The target is FliT, a flagellar protein from the Stutzerimonas stutzeri group. The site is mostly helical, mixing hydrophobic side chains with many acidic ones, and the binder is a nanobody. Every structure and binding effect described here is predicted by computation, not measured.

Target sequence: MAYRVFGEKMSLKKQAFAALAQKLRGALNAGEWDAVSSLDHECGTLVASLSDEDATDAGLRAEIDAMATLYEELQLTGRAERERLAAELTRLNQAKQVSRAYGSLG

Starting nanobody: EVQLVESGGGLVQPGGSLRLSCAASGFHLALFSSGWFRQAPGQEREFVAWITWIEAETYYSDSAKGRFTISRDNAKNTVYLQMNSLKPEDTGVYFCAKGPNGSDRPTGYLSWGQGTQVTVSS

Predicted structure:
Amino acid sequence: MAYRVFGEKMSLKKQAFAALAQKLRGALNAGEWDAVSSLDHECGTLVASLSDEDATDAGLRAEIDAMATLYEELQLTGRAERERLAAELTRLNQAKQVSRAYGSLG
Amino acid sequence: EVQLVESGGGLVQPGGSLRLSCAASGFHLALFSSGWFRQAPGQEREFVAWITWIEAETYYSDSAKGRFTISRDNAKNTVYLQMNSLKPEDTGVYFCAKGPNGSDRPTGYLSWGQGTQVTVSS
């Protein structure tokens, strides 16, 4: 099997997917959801550049498959985290309402 | 936040055409296989058409072959089903589905849209 080490656009796309996956993994592990949102936008731009020709490059296919795996993890983790954060903000808002009411009584 | 939203269904006469759209948000369709299933009242949901992570491979049920065409627009994050030569037996709710990572097959744990009604009658 011939491995393509060179290649104009194909090598750059492969490098871009790999770099983006590393950044997404880092942001996910650190719980930096604003960064995850920004990186998702970048991923959308990169995905929009994909063509049928890209499907024939085994190295690029492997990087895209790795990104898809990361996205499955991101979707599961992100949903749970957003639900947890929403509940926490609700509790904090309720605590603020109680604290404000208590302070005015007291 | 992860959503699949179908549109384009409606009432059409036999022999007519419809184009269904499935707009995805919260993820990129090109990173996953995706496609269409349909369900008539009292029937189990059945496979219609499937497209892999890049528009390299498409698959159709026997009833869809030659009449339906699946395609994906990566820039719009949307998958389409062009349905021509529609028949009364095509009537049903059409659901968009997203496959799990690593699977090119329309099986396993699928994510689903809400469905769009297609009715073929004179």

Numbering is sequential along each chain, with no antibody scheme. At the start, CDR1 sets H28, L31 and F32 around target Y71, while CDR2 puts W53 and I54 against target I64. In CDR3, K98 forms a salt bridge with target E72.

## Mutant 1: N101L/D104E

N101L/D104E would seem to lower predicted affinity. In the parent, CDR3 residue N101 lies against target A68 and hydrogen-bonds to target T69 and, through its backbone, E72; D104 has no steady partner. The mutant cannot be placed reliably. Leucine's inability to make a side-chain hydrogen bond may matter, but the two mutations cannot be separated.

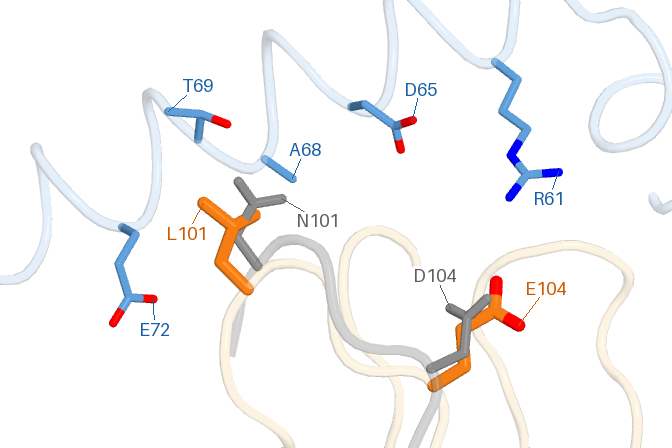
N101L/D104E near target R61, A68, T69 and E72, with old side chains gray, new ones orange and target residues blue. Here and below, any dashes link polar atoms that lie close in one sampled model; a bond that most other predictions lack is treated as absent in the text.

## Mutant 2: W53I/N101P

If tested, W53I/N101P is expected to come out ahead of the parent. I53 keeps the tryptophan's contacts with target R61 and I64 and adds target A55. P101 gives up the asparagine's hydrogen bonds and rests on target A68, so those bonds appear dispensable here, perhaps because proline stiffens CDR3. This becomes the parent.

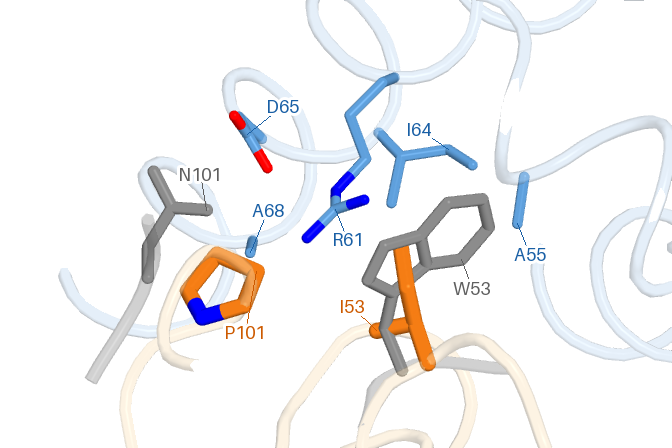
W53I/N101P near target A55, R61, I64 and A68, with the old binder laid onto the new pose.

## Mutant 3: I54V/G102Y

The bottom line on I54V/G102Y is poorer predicted binding. The parent's I54 leans on target D52 and A55, while G102 grazes target R61 and D65. Valine may fall short, or tyrosine may crowd the interface, but there is no dependable pose to check.

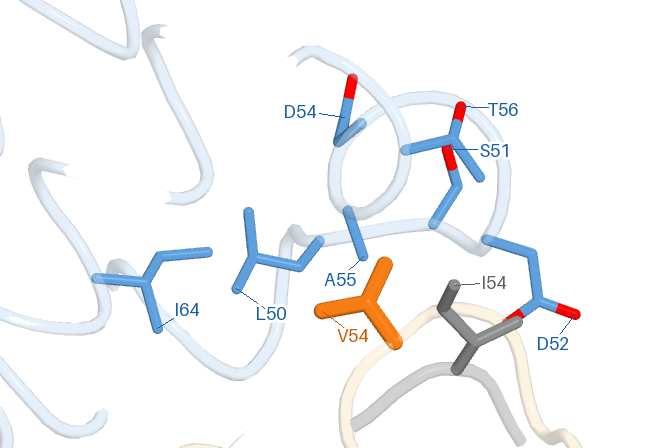
I54V overlaid on the parent's pose, near target L50, D52, A55 and I64.

## Mutant 4: L31V/F32L

Computed affinity after L31V/F32L stands far below the parent's. Binder L31 normally covers target V47, M67 and Y71, and F32 covers target A68, Y71 and E72. The mutant's placement is uncertain, but shrinking both side chains probably leaves this largely hydrophobic patch underfilled.

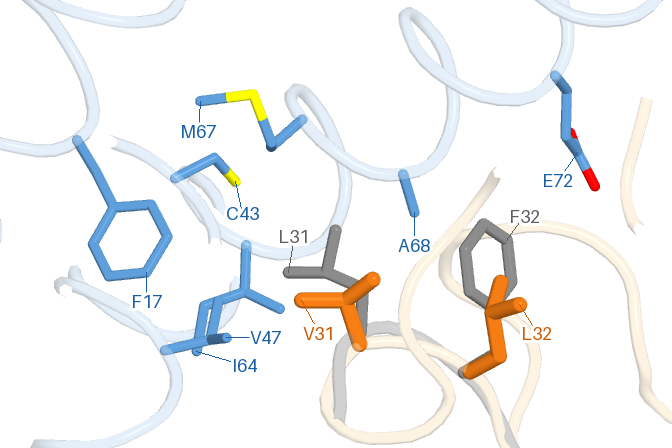
L31V/F32L overlaid on the parent's pose, near target V47, M67, A68 and E72.

## Mutant 5: I53L/G102Y

I53L/G102Y appears to leave modelled affinity lower. The parent's I53 fits against target A55, R61 and I64, and leucine branches differently. No convincing pose emerges. G102Y has now featured in two losses, which casts suspicion on the tyrosine without isolating it.

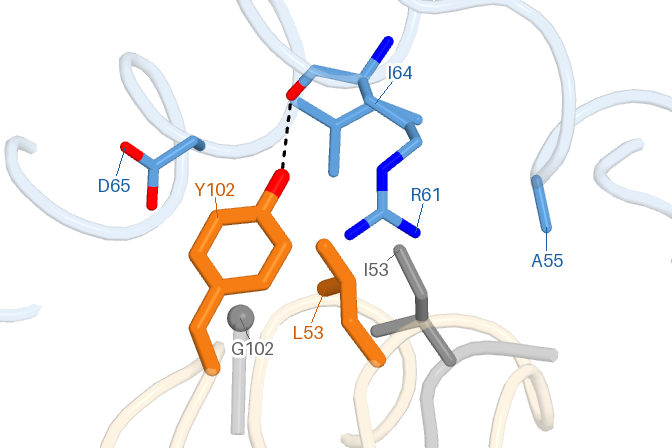
I53L/G102Y beside target A55, R61, I64 and D65.

## Mutant 6: H28Q/F32K

In a test, H28Q/F32K is predicted to fall far behind the parent. Binder H28 hydrogen-bonds to target D40 and Y71 while nestling against target C43 and V47. Glutamine offers hydrogen bonding without the flat ring, and lysine removes the aromatic face at 32. Lost packing is plausible, though the mutant has no trustworthy pose.

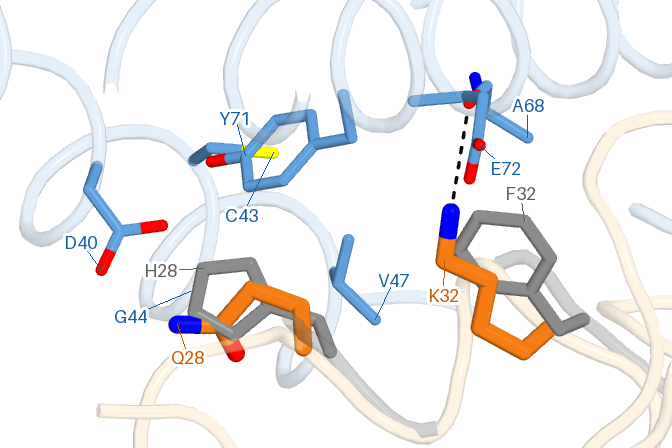
H28Q/F32K beside target D40, V47, Y71 and E72.

## Mutant 7: P101Y/G102E

P101Y/G102E comes down to weaker predicted binding, with the geometry unresolved. Tyrosine replaces the compact proline on target A68, and glutamate goes where G102 skims target R61 and D65. Crowding, or repulsion from that aspartate, could be responsible.

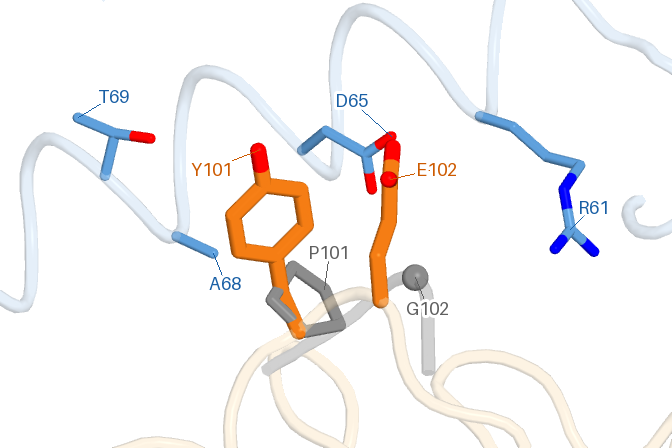
P101Y/G102E beside target R61, D65, A68 and T69.

## Mutant 8: H28N/P101W

Predicted affinity after H28N/P101W sits far below the parent's. Asparagine may be too short to bridge target D40 and Y71 as histidine does, and tryptophan is a lot to fit where proline meets target A68. The modelled complex is too uncertain to confirm either idea.

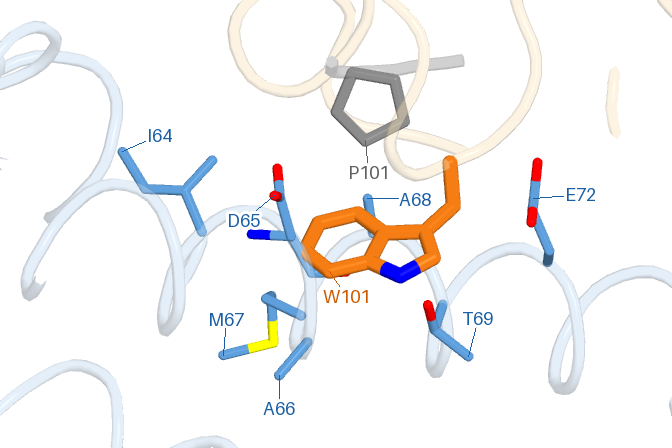
P101W overlaid on the parent's pose, near target D65, A68, T69 and E72.

## Mutant 9: H28S/A56N

It would seem that H28S/A56N cuts computed affinity sharply. Serine probably cannot replace the histidine's packing on target C43, V47 and Y71. Binder A56 bonds to target D52 through its backbone, which asparagine could in principle preserve, so position 28 is the likelier cause, although no clear pose shows it.

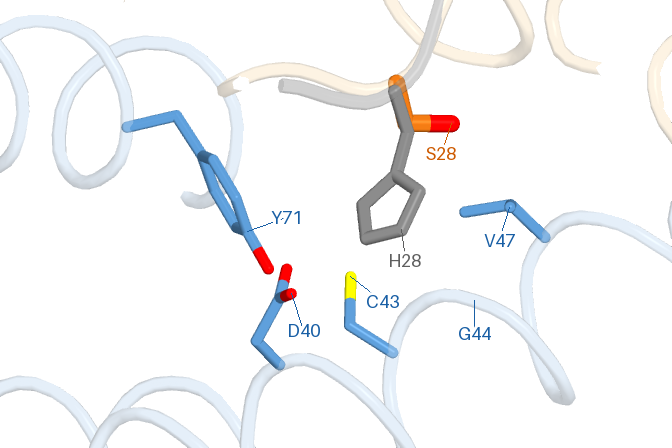
H28S overlaid on the parent's pose, near target D40, C43, V47 and Y71.

## Mutant 10: L31R/P101S

If tested, L31R/P101S is expected to trail the parent badly. Arginine brings a charge to where L31 meets target V47, M67 and Y71, and serine removes the proline ring from target A68. The mutant finds no settled position; burying that charge would presumably be costly.

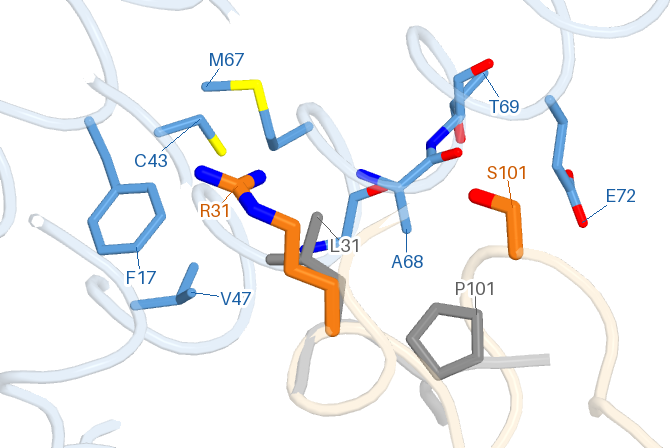
L31R/P101S overlaid on the parent's pose, near target V47, M67 and A68.

## Mutant 11: A56G/G99A

The upshot of A56G/G99A is greatly improved predicted binding. Neither new residue steadily touches the target, and position 56 loses its backbone bond to target D52, so direct contacts do not explain it. Elsewhere, P101 gains packing on target T69 and E72, and D104 forms a salt bridge with target R61, suggesting that the loops seat differently. Both mutations are carried forward.

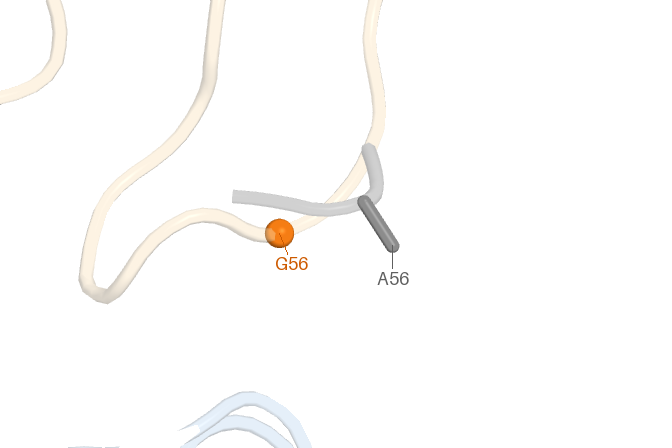
A56G with the old binder laid onto the new pose and no target residue close enough to draw.

## Mutant 12: F32R/S103A

Modelled affinity after F32R/S103A stands far below the new parent's. R32 forms a salt bridge with target E72 but gives up phenylalanine's packing on target A68 and E72. Position 103 loses only a glancing touch with target R61. The ion pair looks like a poor trade for the ring.

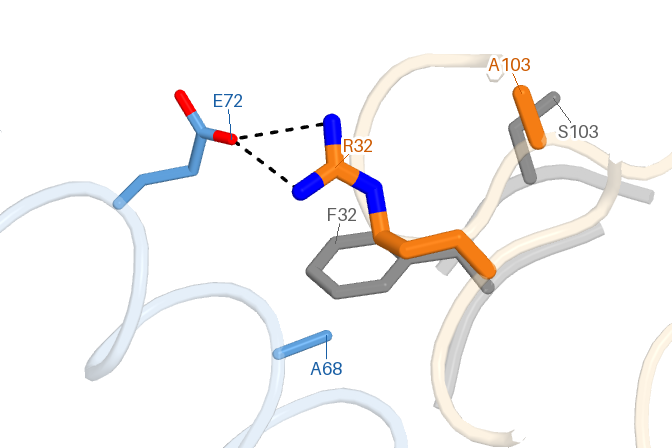
F32R/S103A with target A68 and E72.

## Mutant 13: H28F/I54R

H28F/I54R seems to leave predicted affinity much lower. Phenylalanine keeps a ring at 28 but cannot hydrogen-bond to target D40 or Y71. Arginine replaces an isoleucine tucked against target L50, D54, A55 and I64, mostly nonpolar company. Either could hurt, and no reliable pose distinguishes them.

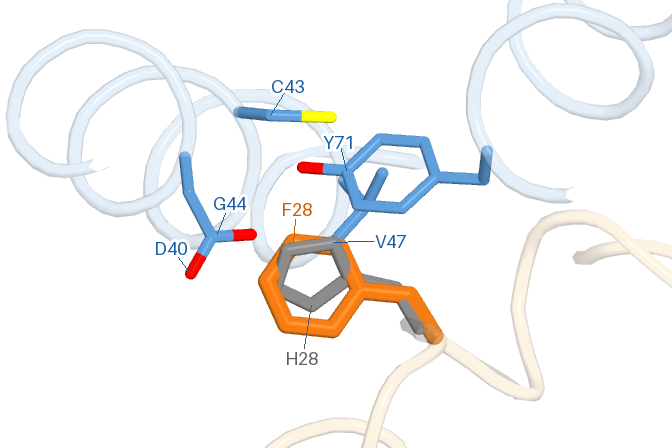
H28F overlaid on the parent's pose, near target D40, C43, V47 and Y71.

## Mutant 14: H28F/P101V

Put to the test, H28F/P101V is predicted to finish far behind the parent. Histidine's polar atoms go again, this time along with the proline spanning target A68, T69 and E72. Placement is again doubtful, but the repeated loss suggests that an aromatic ring alone is insufficient at 28.

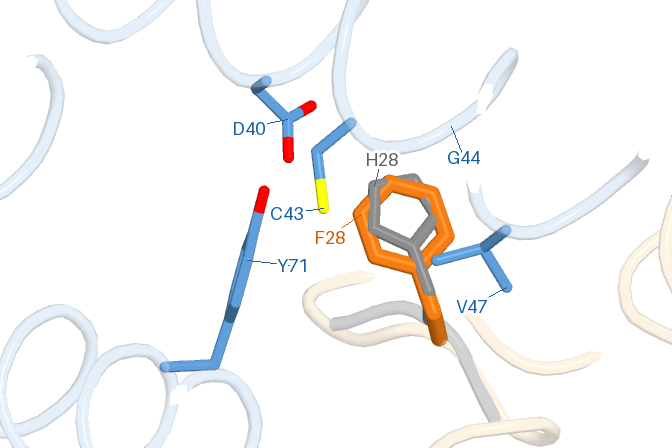
H28F beside target D40, C43, G44, V47 and Y71.

## Mutant 15: I53Q/E55R

The bottom line on I53Q/E55R is poorer computed binding. Q53 stays against target R61 and adds hydrogen bonds to it and target D65. R55 rests on target A55, whereas the glutamate only brushed target D52. These contacts do not explain the loss; stripping water from the polar groups may cost more than it returns.

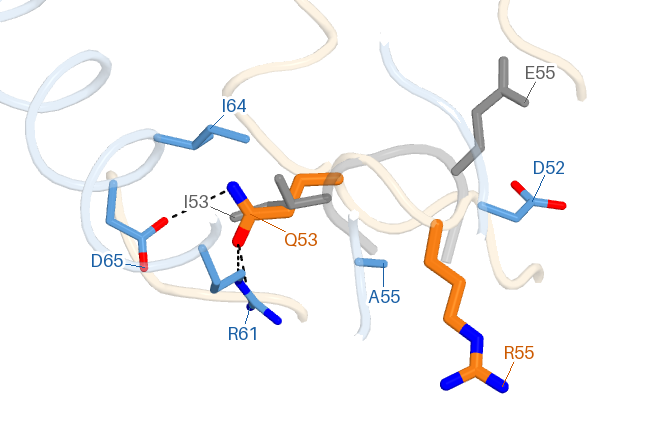
I53Q/E55R beside target D52, A55, R61 and D65.

## Mutant 16: E55G/S103H

Predicted affinity after E55G/S103H stands above the parent's. G55 still only grazes target D52, but removing the neighbouring negative charge plausibly eases repulsion. H103 has no steady partner, while binder G26 gains a backbone hydrogen bond to target Q75. The credit cannot be divided, and this becomes the parent.

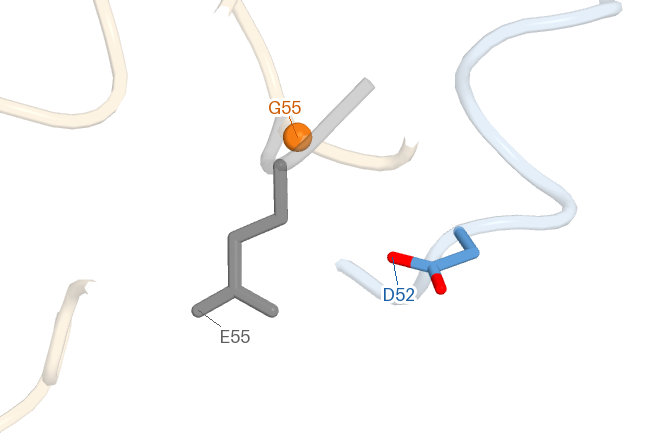
E55G beside target D52.

## Mutant 17: F32M/I53N

F32M/I53N would seem to reduce modelled affinity greatly. M32 still meets target A68 and E72, but N53 hardly reaches target R61. Although binder I54 now touches that arginine, G102 loses its backbone hydrogen bond to it and D104 its salt bridge. Disruption of this network probably contributes.

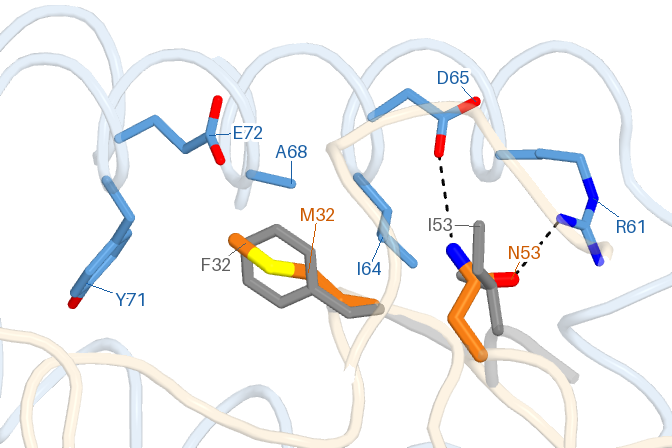
F32M/I53N beside target R61, I64, A68 and E72.

## Mutant 18: I53D/G55Y

If tested, I53D/G55Y is expected to land far behind the parent. D53 exchanges packing on target R61 for a probably repulsive approach to target D65. Y55 gains contacts with target A55 and R61, but binder H28 and A30 lose target V47, and binder I54 loses target D54, suggesting that the nanobody shifts.

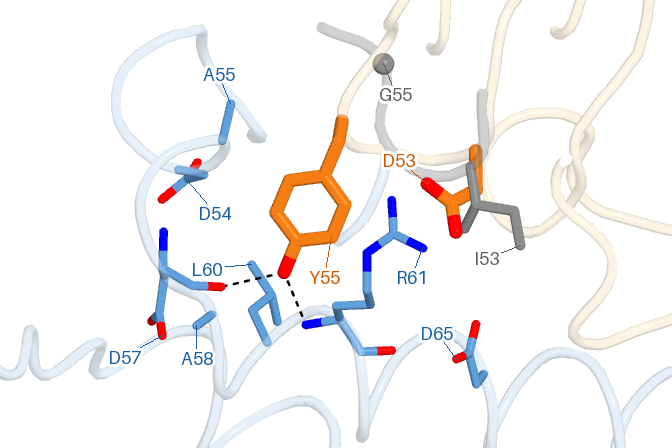
I53D/G55Y near target A55, R61 and D65, with the old binder laid onto the new pose.

## Mutant 19: F32V/I53W

F32V/I53W amounts to much poorer predicted binding. V32 scarcely reaches target A68, while the restored W53 lies against target A55, R61 and I64. Binder F27 and L31 pick up packing, but G102 loses its bond to target R61. The added contacts apparently cannot offset what is lost.

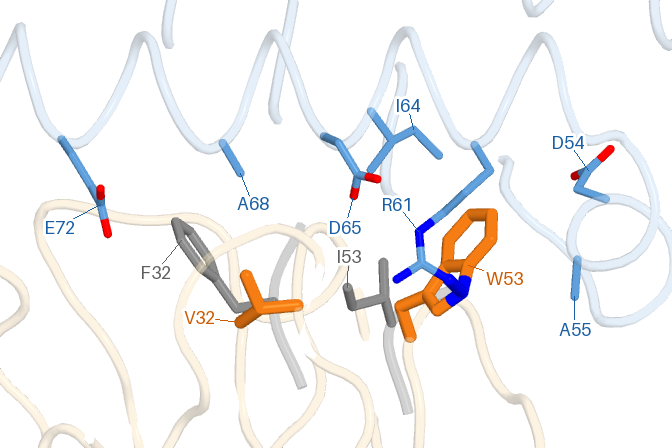
F32V/I53W beside target A55, R61, I64, A68 and E72.

## What FliT wants from a binder

The best design is mutant 16, which carries W53I/E55G/A56G/G99A/N101P/S103H. It is predicted to bind far better than the start, with a confidently modelled interface.

Final nanobody: EVQLVESGGGLVQPGGSLRLSCAASGFHLALFSSGWFRQAPGQEREFVAWITIIGGETYYSDSAKGRFTISRDNAKNTVYLQMNSLKPEDTGVYFCAKAPPGHDRPTGYLSWGQGTQVTVSS

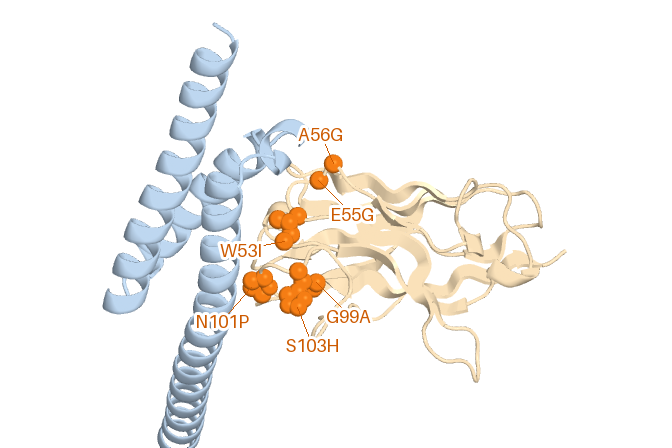
The final complex, with the target pale blue, the binder pale orange and side chains that differ from the start as orange spheres.

All mutations come in pairs, so single-position preferences are inferences. In CDR1, the predictions favor histidine at 28, combining ring packing with hydrogen bonds to target D40 and Y71; leucine at 31 against target V47 and M67; and phenylalanine at 32 over target A68 and E72. Every mutant that alters one of these fares far worse.

In CDR2, they favor isoleucines at 53 and 54, against target R61 and I64 respectively, followed by glycines at 55 and 56. In CDR3, they favor compact A99, P101 and G102, flanked by salt bridges from K98 to target E72 and from D104 to target R61.

They argue against shrinking or charging the hydrophobic contacts, polar side chains at 53, bulk at 101 or 102, and acidic groups close to target D52 or D65.